# Mutating a nanobody against a BON domain-containing protein

The target was a BON domain-containing protein from Planctomycetota, possibly just one domain of it.

Target sequence: MIDMPLDDRVLTALERNPHIARRNLRFETSDGRVTLRGVVNTYYQKQMAQEALRHIDGVDEIANELEVCWG

Starting nanobody, numbered sequentially rather than by an antibody scheme: QLQLVETGGGLVKPGGSLRLSCVVSGFTSDTYEMAWVRQAPGKELEWVSSIIEFLGSTYYEDSVKGRFTISTDNAKNTLYLQMSSLKPEDTAVYYCARVDFYGDGPPTHHWGQGTQVTVSS

Structure prediction before any mutation:
């Protein structure tokens, strides 16, 4: 069985996580590197977005560029 | 009813130091994040630093790393921000903010009233 593309697996992981506010979150993938961009409201949300991706096969590096903006 | 009260702001010369305090009272959870957030005149709110109690970890915005230290004293229900090597750019109202996480409901957000920090010659 052929695995889903990495982009689809990353999107699925982010959509399933109840701690992640998806409206302002974007990602890019390249050569096993996932870059997260956007704005979150707490540092915990920033960490949980990164943690949601940690176990995905094909993700070798996570560049977490989410900005934390309280308010 | 959770309340946050900041103290410790004031006028200080460049290169100086201040310690801000935030006393927490009322109902709380074990699972929380606390933050310092500042607003300079005419600017938007800027996250400065967080402590995530249940991870035992602290985080800082790049411009304050090495100069500011966030900490807690649980016996006194107090959050601190130790600021050193202060610059005029650090002039702002500093707010204590808190999010409590609950397994059986939405997280709750709380803000203090703010304390003014002015760094000037």
């Amino acid at each position: 069985m052929i695995d889903m593309p990495l982009d689809d697996r990353v999107l699925t992981a982010l959509e399933r996580n109840p701690h992640i506010a998806r409206r302002n979150l974007r990602f890019e993938t390249s050569d096993g590197r996932v870059t997260l961009r956007g704005v979150v409201n707490t540092y915990y949300q920033k960490q949980m977005a990164q943690e949601a991706l940690r176990h995905i096969d094909g993700v070798d590096e996570i560049a977490n560029e989410l900005e934390v903006c309280w308010g | 009813q959770l309340q946050l009260v900041e103290t410790g702001g004031g006028l200080v010369k460049p290169g100086g130091s201040l310690r801000l305090s935030c006393v927490v009272s009322g109902f709380t959870s074990d699972t929380y994040e606390m933050a310092w957030v500042r607003q300079a005149p005419g600017k938007e709110l800027e996250w400065v630093s967080s402590i995530i109690e249940f991870l035992g970890s602290t985080y800082y915005e790049d411009s304050v790393k090495g100069r500011f230290t966030i900490s807690t004293d649980n016996a006194k229900n107090t959050l601190y921000l130790q600021m050193s090597s202060l610059k005029p750019e650090d002039t702002a109202v500093y707010y204590c903010a808190r999010v409590d996480f609950y397994g059986d409901g939405p997280p709750t957000h709380h803000w203090g009233q703010g304390t003014q920090v002015t760094v000037s010659s």

None of these binders was made or tested, so every structure and binding effect here is a prediction.

## Round 1: D30->S

Binder D30, in CDR1, had no consistent contact with the target. With D30->S, the binder ended up with about the same predicted binding as before. Serine found no partner either, so the lost charge probably mattered little. The starting sequence remained the working design.

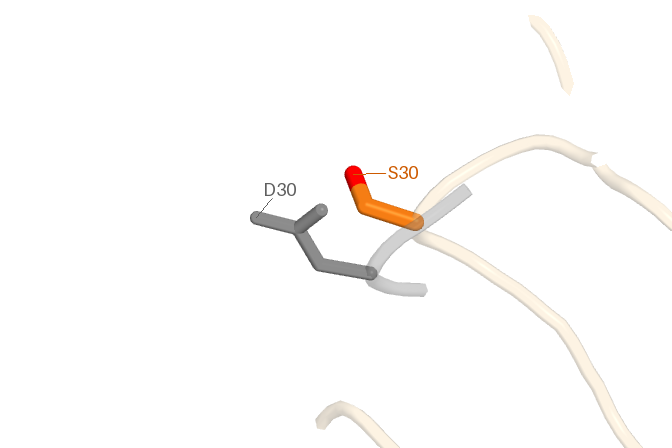
D30->S, with the old side chain gray and the new one orange; target residues, blue in close-ups, are too distant to appear here. Dashes in these pictures mark polar contacts in a single prediction; a bond that most other predictions lack is treated as absent in the text.

## Round 2: T31->K and P107->I

Neither T31 in CDR1 nor P107 in CDR3 touched the target consistently. When T31->K and P107->I were tried together, modelled binding dropped. The variant could not be placed reliably on the target, leaving no contacts to explain the loss or separate the mutations. The pair was discarded.

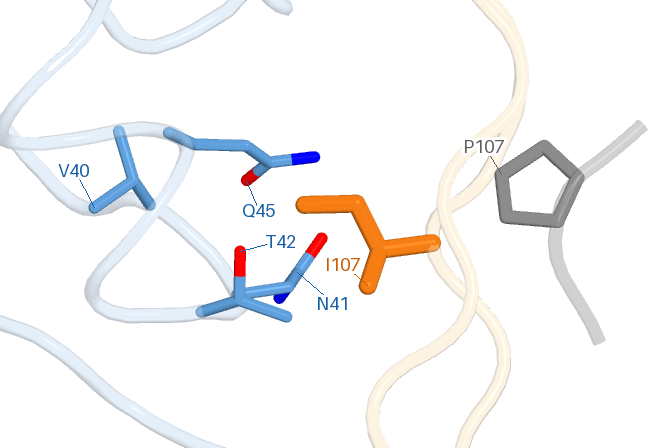
P107->I, overlaid on the earlier design's pose, with target V40, N41, T42 and Q45.

## Round 3: S50->Y and F54->V

In CDR2, S50 grazed target Y43 and W70, while F54 rested against target Y44. Adding S50->Y and F54->V was predicted to weaken binding, and no dependable pose emerged. Tyrosine may have crowded a tight space, or valine may have lacked the ring's reach. Neither was kept.

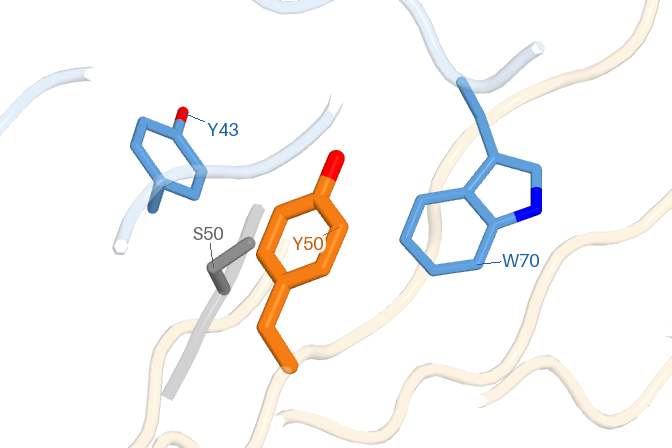
S50->Y beside target Y43 and W70.

## Round 4: Y59->M

Y59 in CDR2 lay against target Y43 and Q47, both in a helix. When Y59->M was applied, the computed interaction weakened. Methionine replaced a polar-tipped ring with a flexible, nonpolar chain, but the binding geometry was too uncertain to show why that hurt. Tyrosine stayed.

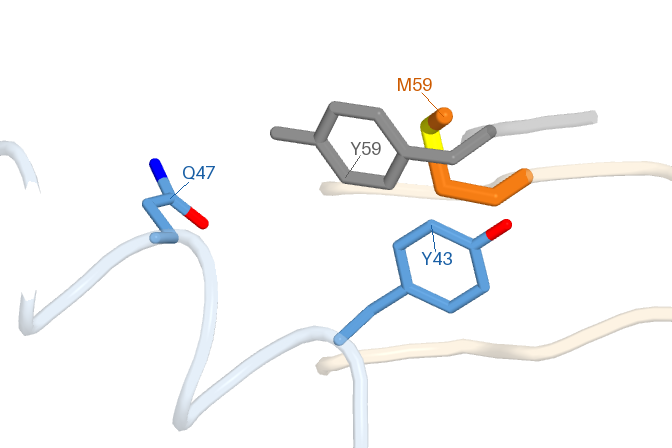
Y59->M beside target Y43 and Q47.

## Round 5: I52->F

I52 in CDR2 touched both target Y43 and Y44. The model suggested that I52->F left affinity lower than before. Without a trustworthy pose, I can only guess that the larger ring fitted poorly beside those tyrosines. The working design kept isoleucine.

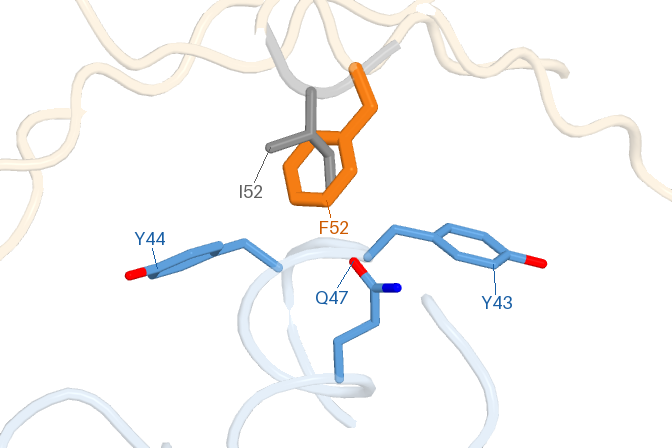
I52->F with target Y43, Y44 and Q47.

## Round 6: V99->A and P106->G

In CDR3, V99 contacted target T42 and W70, whereas P106 had no regular partner. The variant carrying V99->A and P106->G was predicted to be far better able to bind, and it became the working design.

A99 retained only the contact with target W70, and G106 made no lasting contact. Elsewhere, binder H109 now met target N41 and G71. Alanine may have made room around the bulky tryptophan, while glycine may have allowed a loop shape that proline prevented. Since they came together, neither could take sole credit.

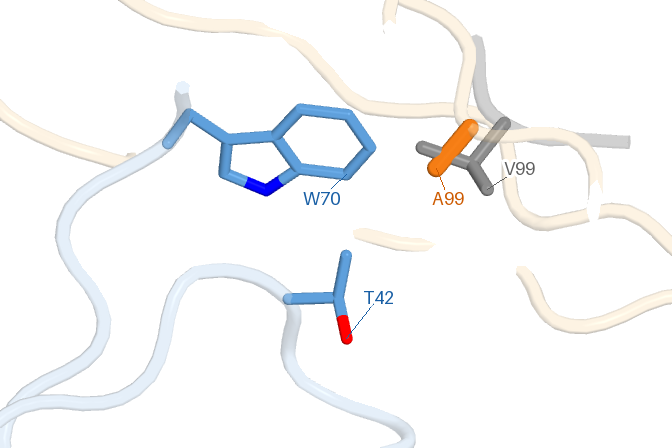
V99->A beside target T42 and W70.

## Round 7: F54->V and F101->Y

F54 in CDR2 leaned on target Y44, and F101 in CDR3 on target T42 and Y44. With F54->V and F101->Y, the binder ended up binding worse in the model.

V54 scarcely reached target Y44. Y101 touched target H19 and Y44 and hydrogen-bonded to T42, while binder I52 and L55 picked up target Y43 and M48, respectively. Lost aromatic packing at position 54, or the cost of burying a hydroxyl at 101, may have outweighed those gains. Both phenylalanines stayed.

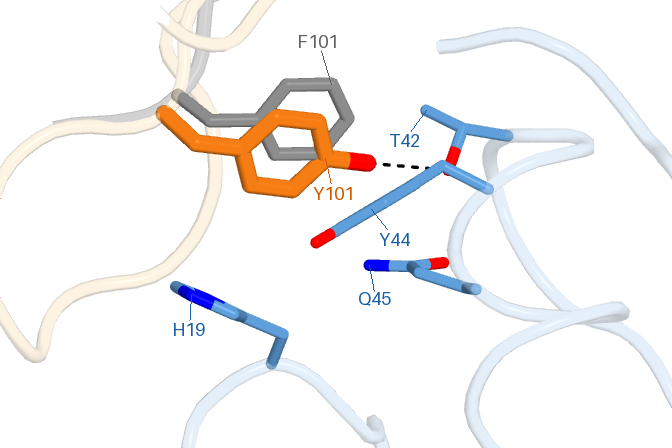
F101->Y with target H19, T42, Y44 and Q45.

## Round 8: T108->R

T108 in CDR3 had no stable target contact. When T108->R was tried, binding held steady, per the model. Arginine did not engage the target either, suggesting that its bulk and charge stayed clear of the interface. It was not carried forward.

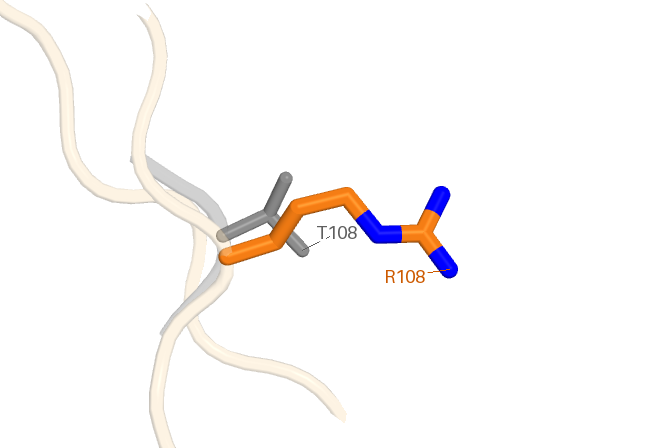
T108->R, with no target residue near enough to draw.

## Round 9: P107->I

In the working design, CDR3 residue P107 only brushed target T42 and Q45. Adding P107->I was expected to make binding tighter, and it joined the working design.

I107 settled against target H19 and Q45, and binder Y102 gained a backbone hydrogen bond to target H19. Isoleucine probably offered more packing surface while freeing the backbone from proline's constraint. Its different fate in round 2 could reflect the accompanying T31->K or the earlier CDR3 sequence.

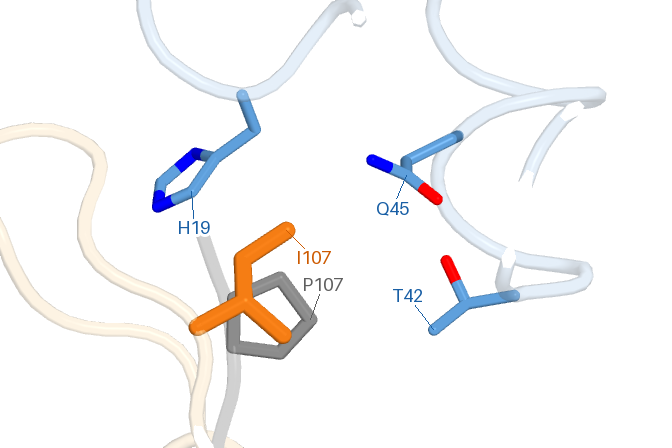
P107->I with target H19, T42 and Q45.

## Round 10: I52->R and Y102->F

I52 in CDR2 sat against target Y44, and Y102 in CDR3 made its backbone hydrogen bond to target H19. When I52->R and Y102->F were applied, the predicted interaction weakened sharply.

Both replacements preserved those contacts, but binder F54 lost target Y44 and binder I107 lost target Q45. A long, charged arginine could have disrupted the nonpolar cluster in CDR2, although the missing hydroxyl at 102 could not be ruled out. The pair was dropped.

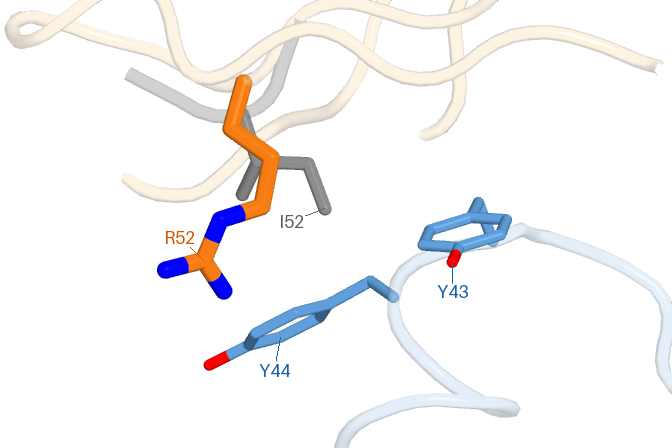
I52->R beside target Y43 and Y44.

## Round 11: G106->P and H109->I

Within CDR3, G106 skimmed target H19, and H109 lay against target N41 and G71. The model suggested that G106->P with H109->I lowered affinity.

P106 had no persistent contact, and I109 shifted onto target W70. Binder D104 gained target P18 and binder W111 gained target G71, but the bond from binder Y102 to target H19 disappeared. Restoring proline may have bent the loop unfavorably, or isoleucine may have suited histidine's polar surroundings poorly. Neither was adopted.

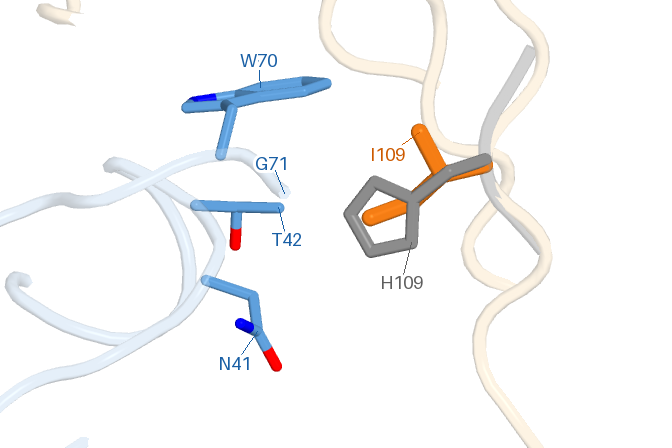
H109->I with target N41, T42, W70 and G71.

## Round 12: G105->Q

G105 in CDR3 made glancing contact with target loop residues P18 and H19. The G105->Q variant was predicted to be less able to bind.

Glutamine found no steady partner, and binder Y102 and I107 both lost their hold on target H19. Glycine can adopt backbone angles that other residues resist, so it probably helped position these neighbors. It stayed in the working design.

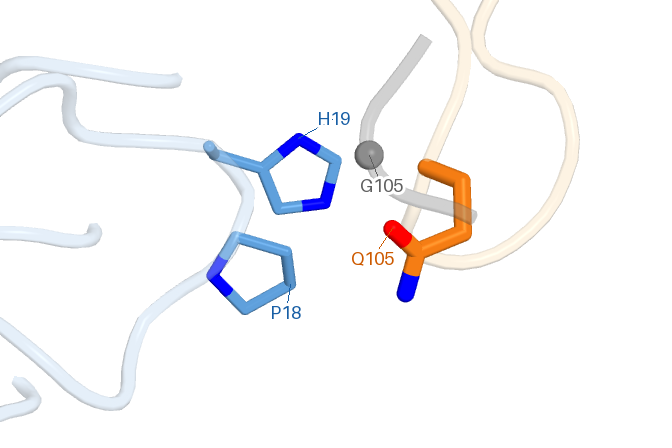
G105->Q beside target P18 and H19.

## Round 13: G105->V and H109->Q

Again in CDR3, G105 lightly touched target P18 and H19, and H109 contacted target N41 and G71. With G105->V and H109->Q, the binder ended up with worse computed binding.

Q109 hydrogen-bonded to the backbones of target N41 and G71 and touched W70, while V105 made no consistent contact. Binder Y102 and I107 lost target H19 just as in round 12, which pointed toward the missing glycine, though the effect of Q109 alone remained unknown. Both mutations were set aside.

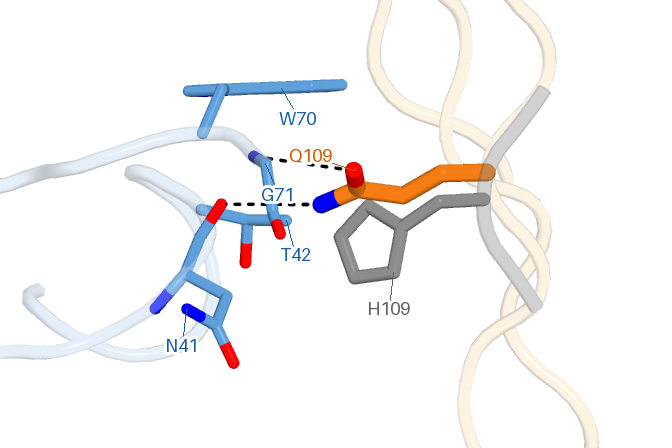
H109->Q with target N41, T42, W70 and G71.

## Round 14: Y59->S

By now, Y59 in CDR2 rested only on target Y43. When Y59->S was tried, modelled binding stayed about level.

Serine still touched target Y43, as binder I52 now did too. Binder S57 gained a hydrogen bond to target Q47, and binder G106 a backbone hydrogen bond to target H19. These adjustments may have compensated for the missing ring. With no clear gain, the working design kept Y59.

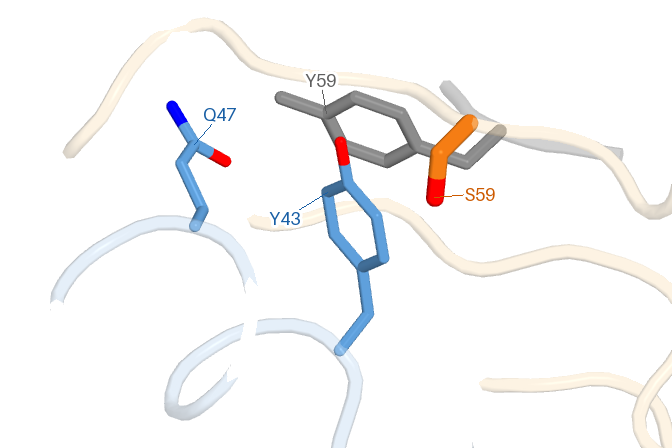
Y59->S beside target Y43 and Q47.

## Round 15: Y59->R

The same binder tyrosine, lying against target Y43, was next changed to arginine. Adding Y59->R was predicted to make binding weaker.

R59 kept that contact, binder I52 gained target Y43, and binder S57 bonded to target Q47, so the contacts did not explain the decline. Taken with methionine and serine, the result hinted that long, flexible side chains suited this position poorly. Arginine was not kept.

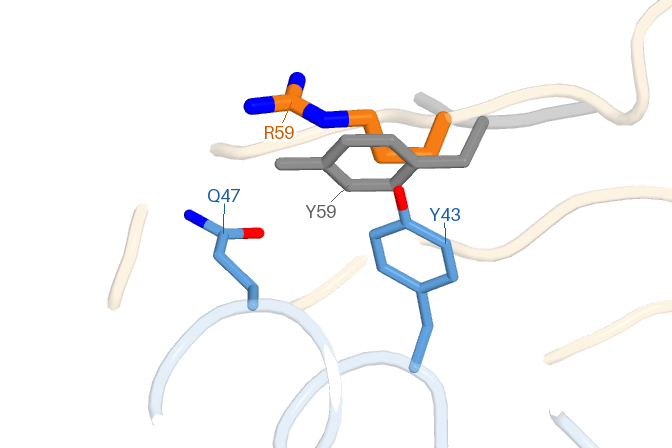
Y59->R beside target Y43 and Q47.

## Round 16: L55->M and I107->V

L55 in CDR2 pressed against target Y44, and I107 in CDR3 against target H19 and Q45. When L55->M and I107->V were applied, the modelled interaction weakened.

M55 still met target Y44, but V107 merely grazed target Q45, and neither it nor binder F101 held on to target H19. Valine, one carbon smaller than isoleucine, probably fell short, though methionine may also have contributed. Neither mutation was retained.

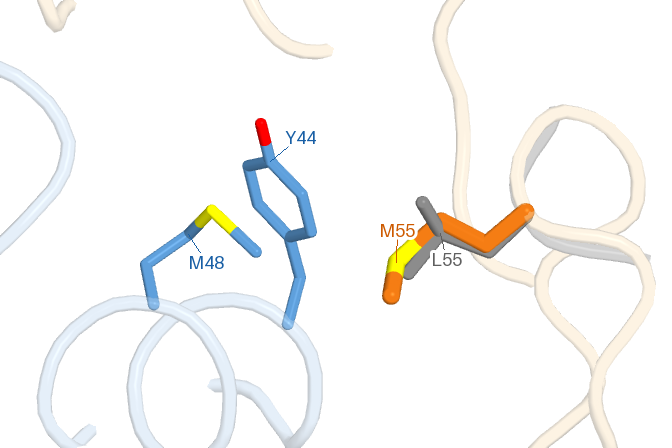
L55->M beside target Y44 and M48.

## The best design and what this target favors

The best design came from round 9 and carried V99->A, P106->G and P107->I. It was predicted to bind far better than the start, with moderate confidence in its interface.

Final sequence: QLQLVETGGGLVKPGGSLRLSCVVSGFTSDTYEMAWVRQAPGKELEWVSSIIEFLGSTYYEDSVKGRFTISTDNAKNTLYLQMSSLKPEDTAVYYCARADFYGDGGITHHWGQGTQVTVSS

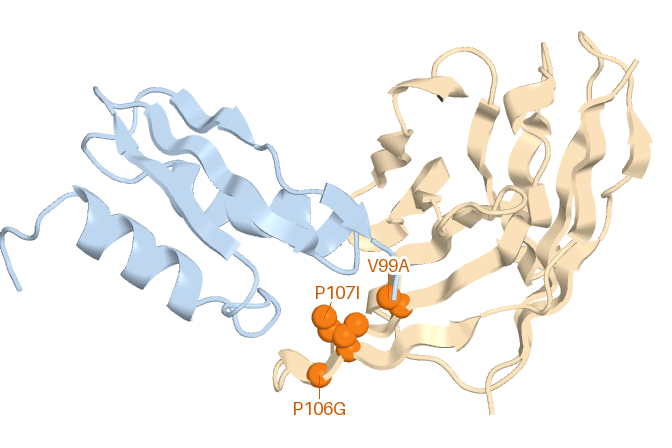
The final complex, with the target pale blue, the binder pale orange and side chains that differ from the start as orange spheres.

The predictions favored a binder built around target W70, Y43 and Y44. Binder A35, V37, W47, A97, A99 and W111 surrounded target W70 with small nonpolar side chains and aromatic rings. Binder E33 hydrogen-bonded to the backbones of target Y43 and Y44. Of these binder positions, only 99 was varied, so the others' roles rested on the modelled structure alone.

Against target Y44, the preferred set was hydrophobic: binder I52, F54, L55 and F101. Variants with a bulkier or charged residue at 52, or valine at 54, fared worse, mostly as paired mutations. Beside target Y43, binder position 59 accepted tyrosine or serine, while methionine and arginine were disfavored.

In CDR3, the predictions favored alanine at 99 together with glycine at 106, another glycine at 105, isoleucine at 107 to reach target H19 and Q45, and histidine at 109 beside target N41 and G71. They argued against mutations that pulled this loop off target H19, even when new contacts appeared elsewhere.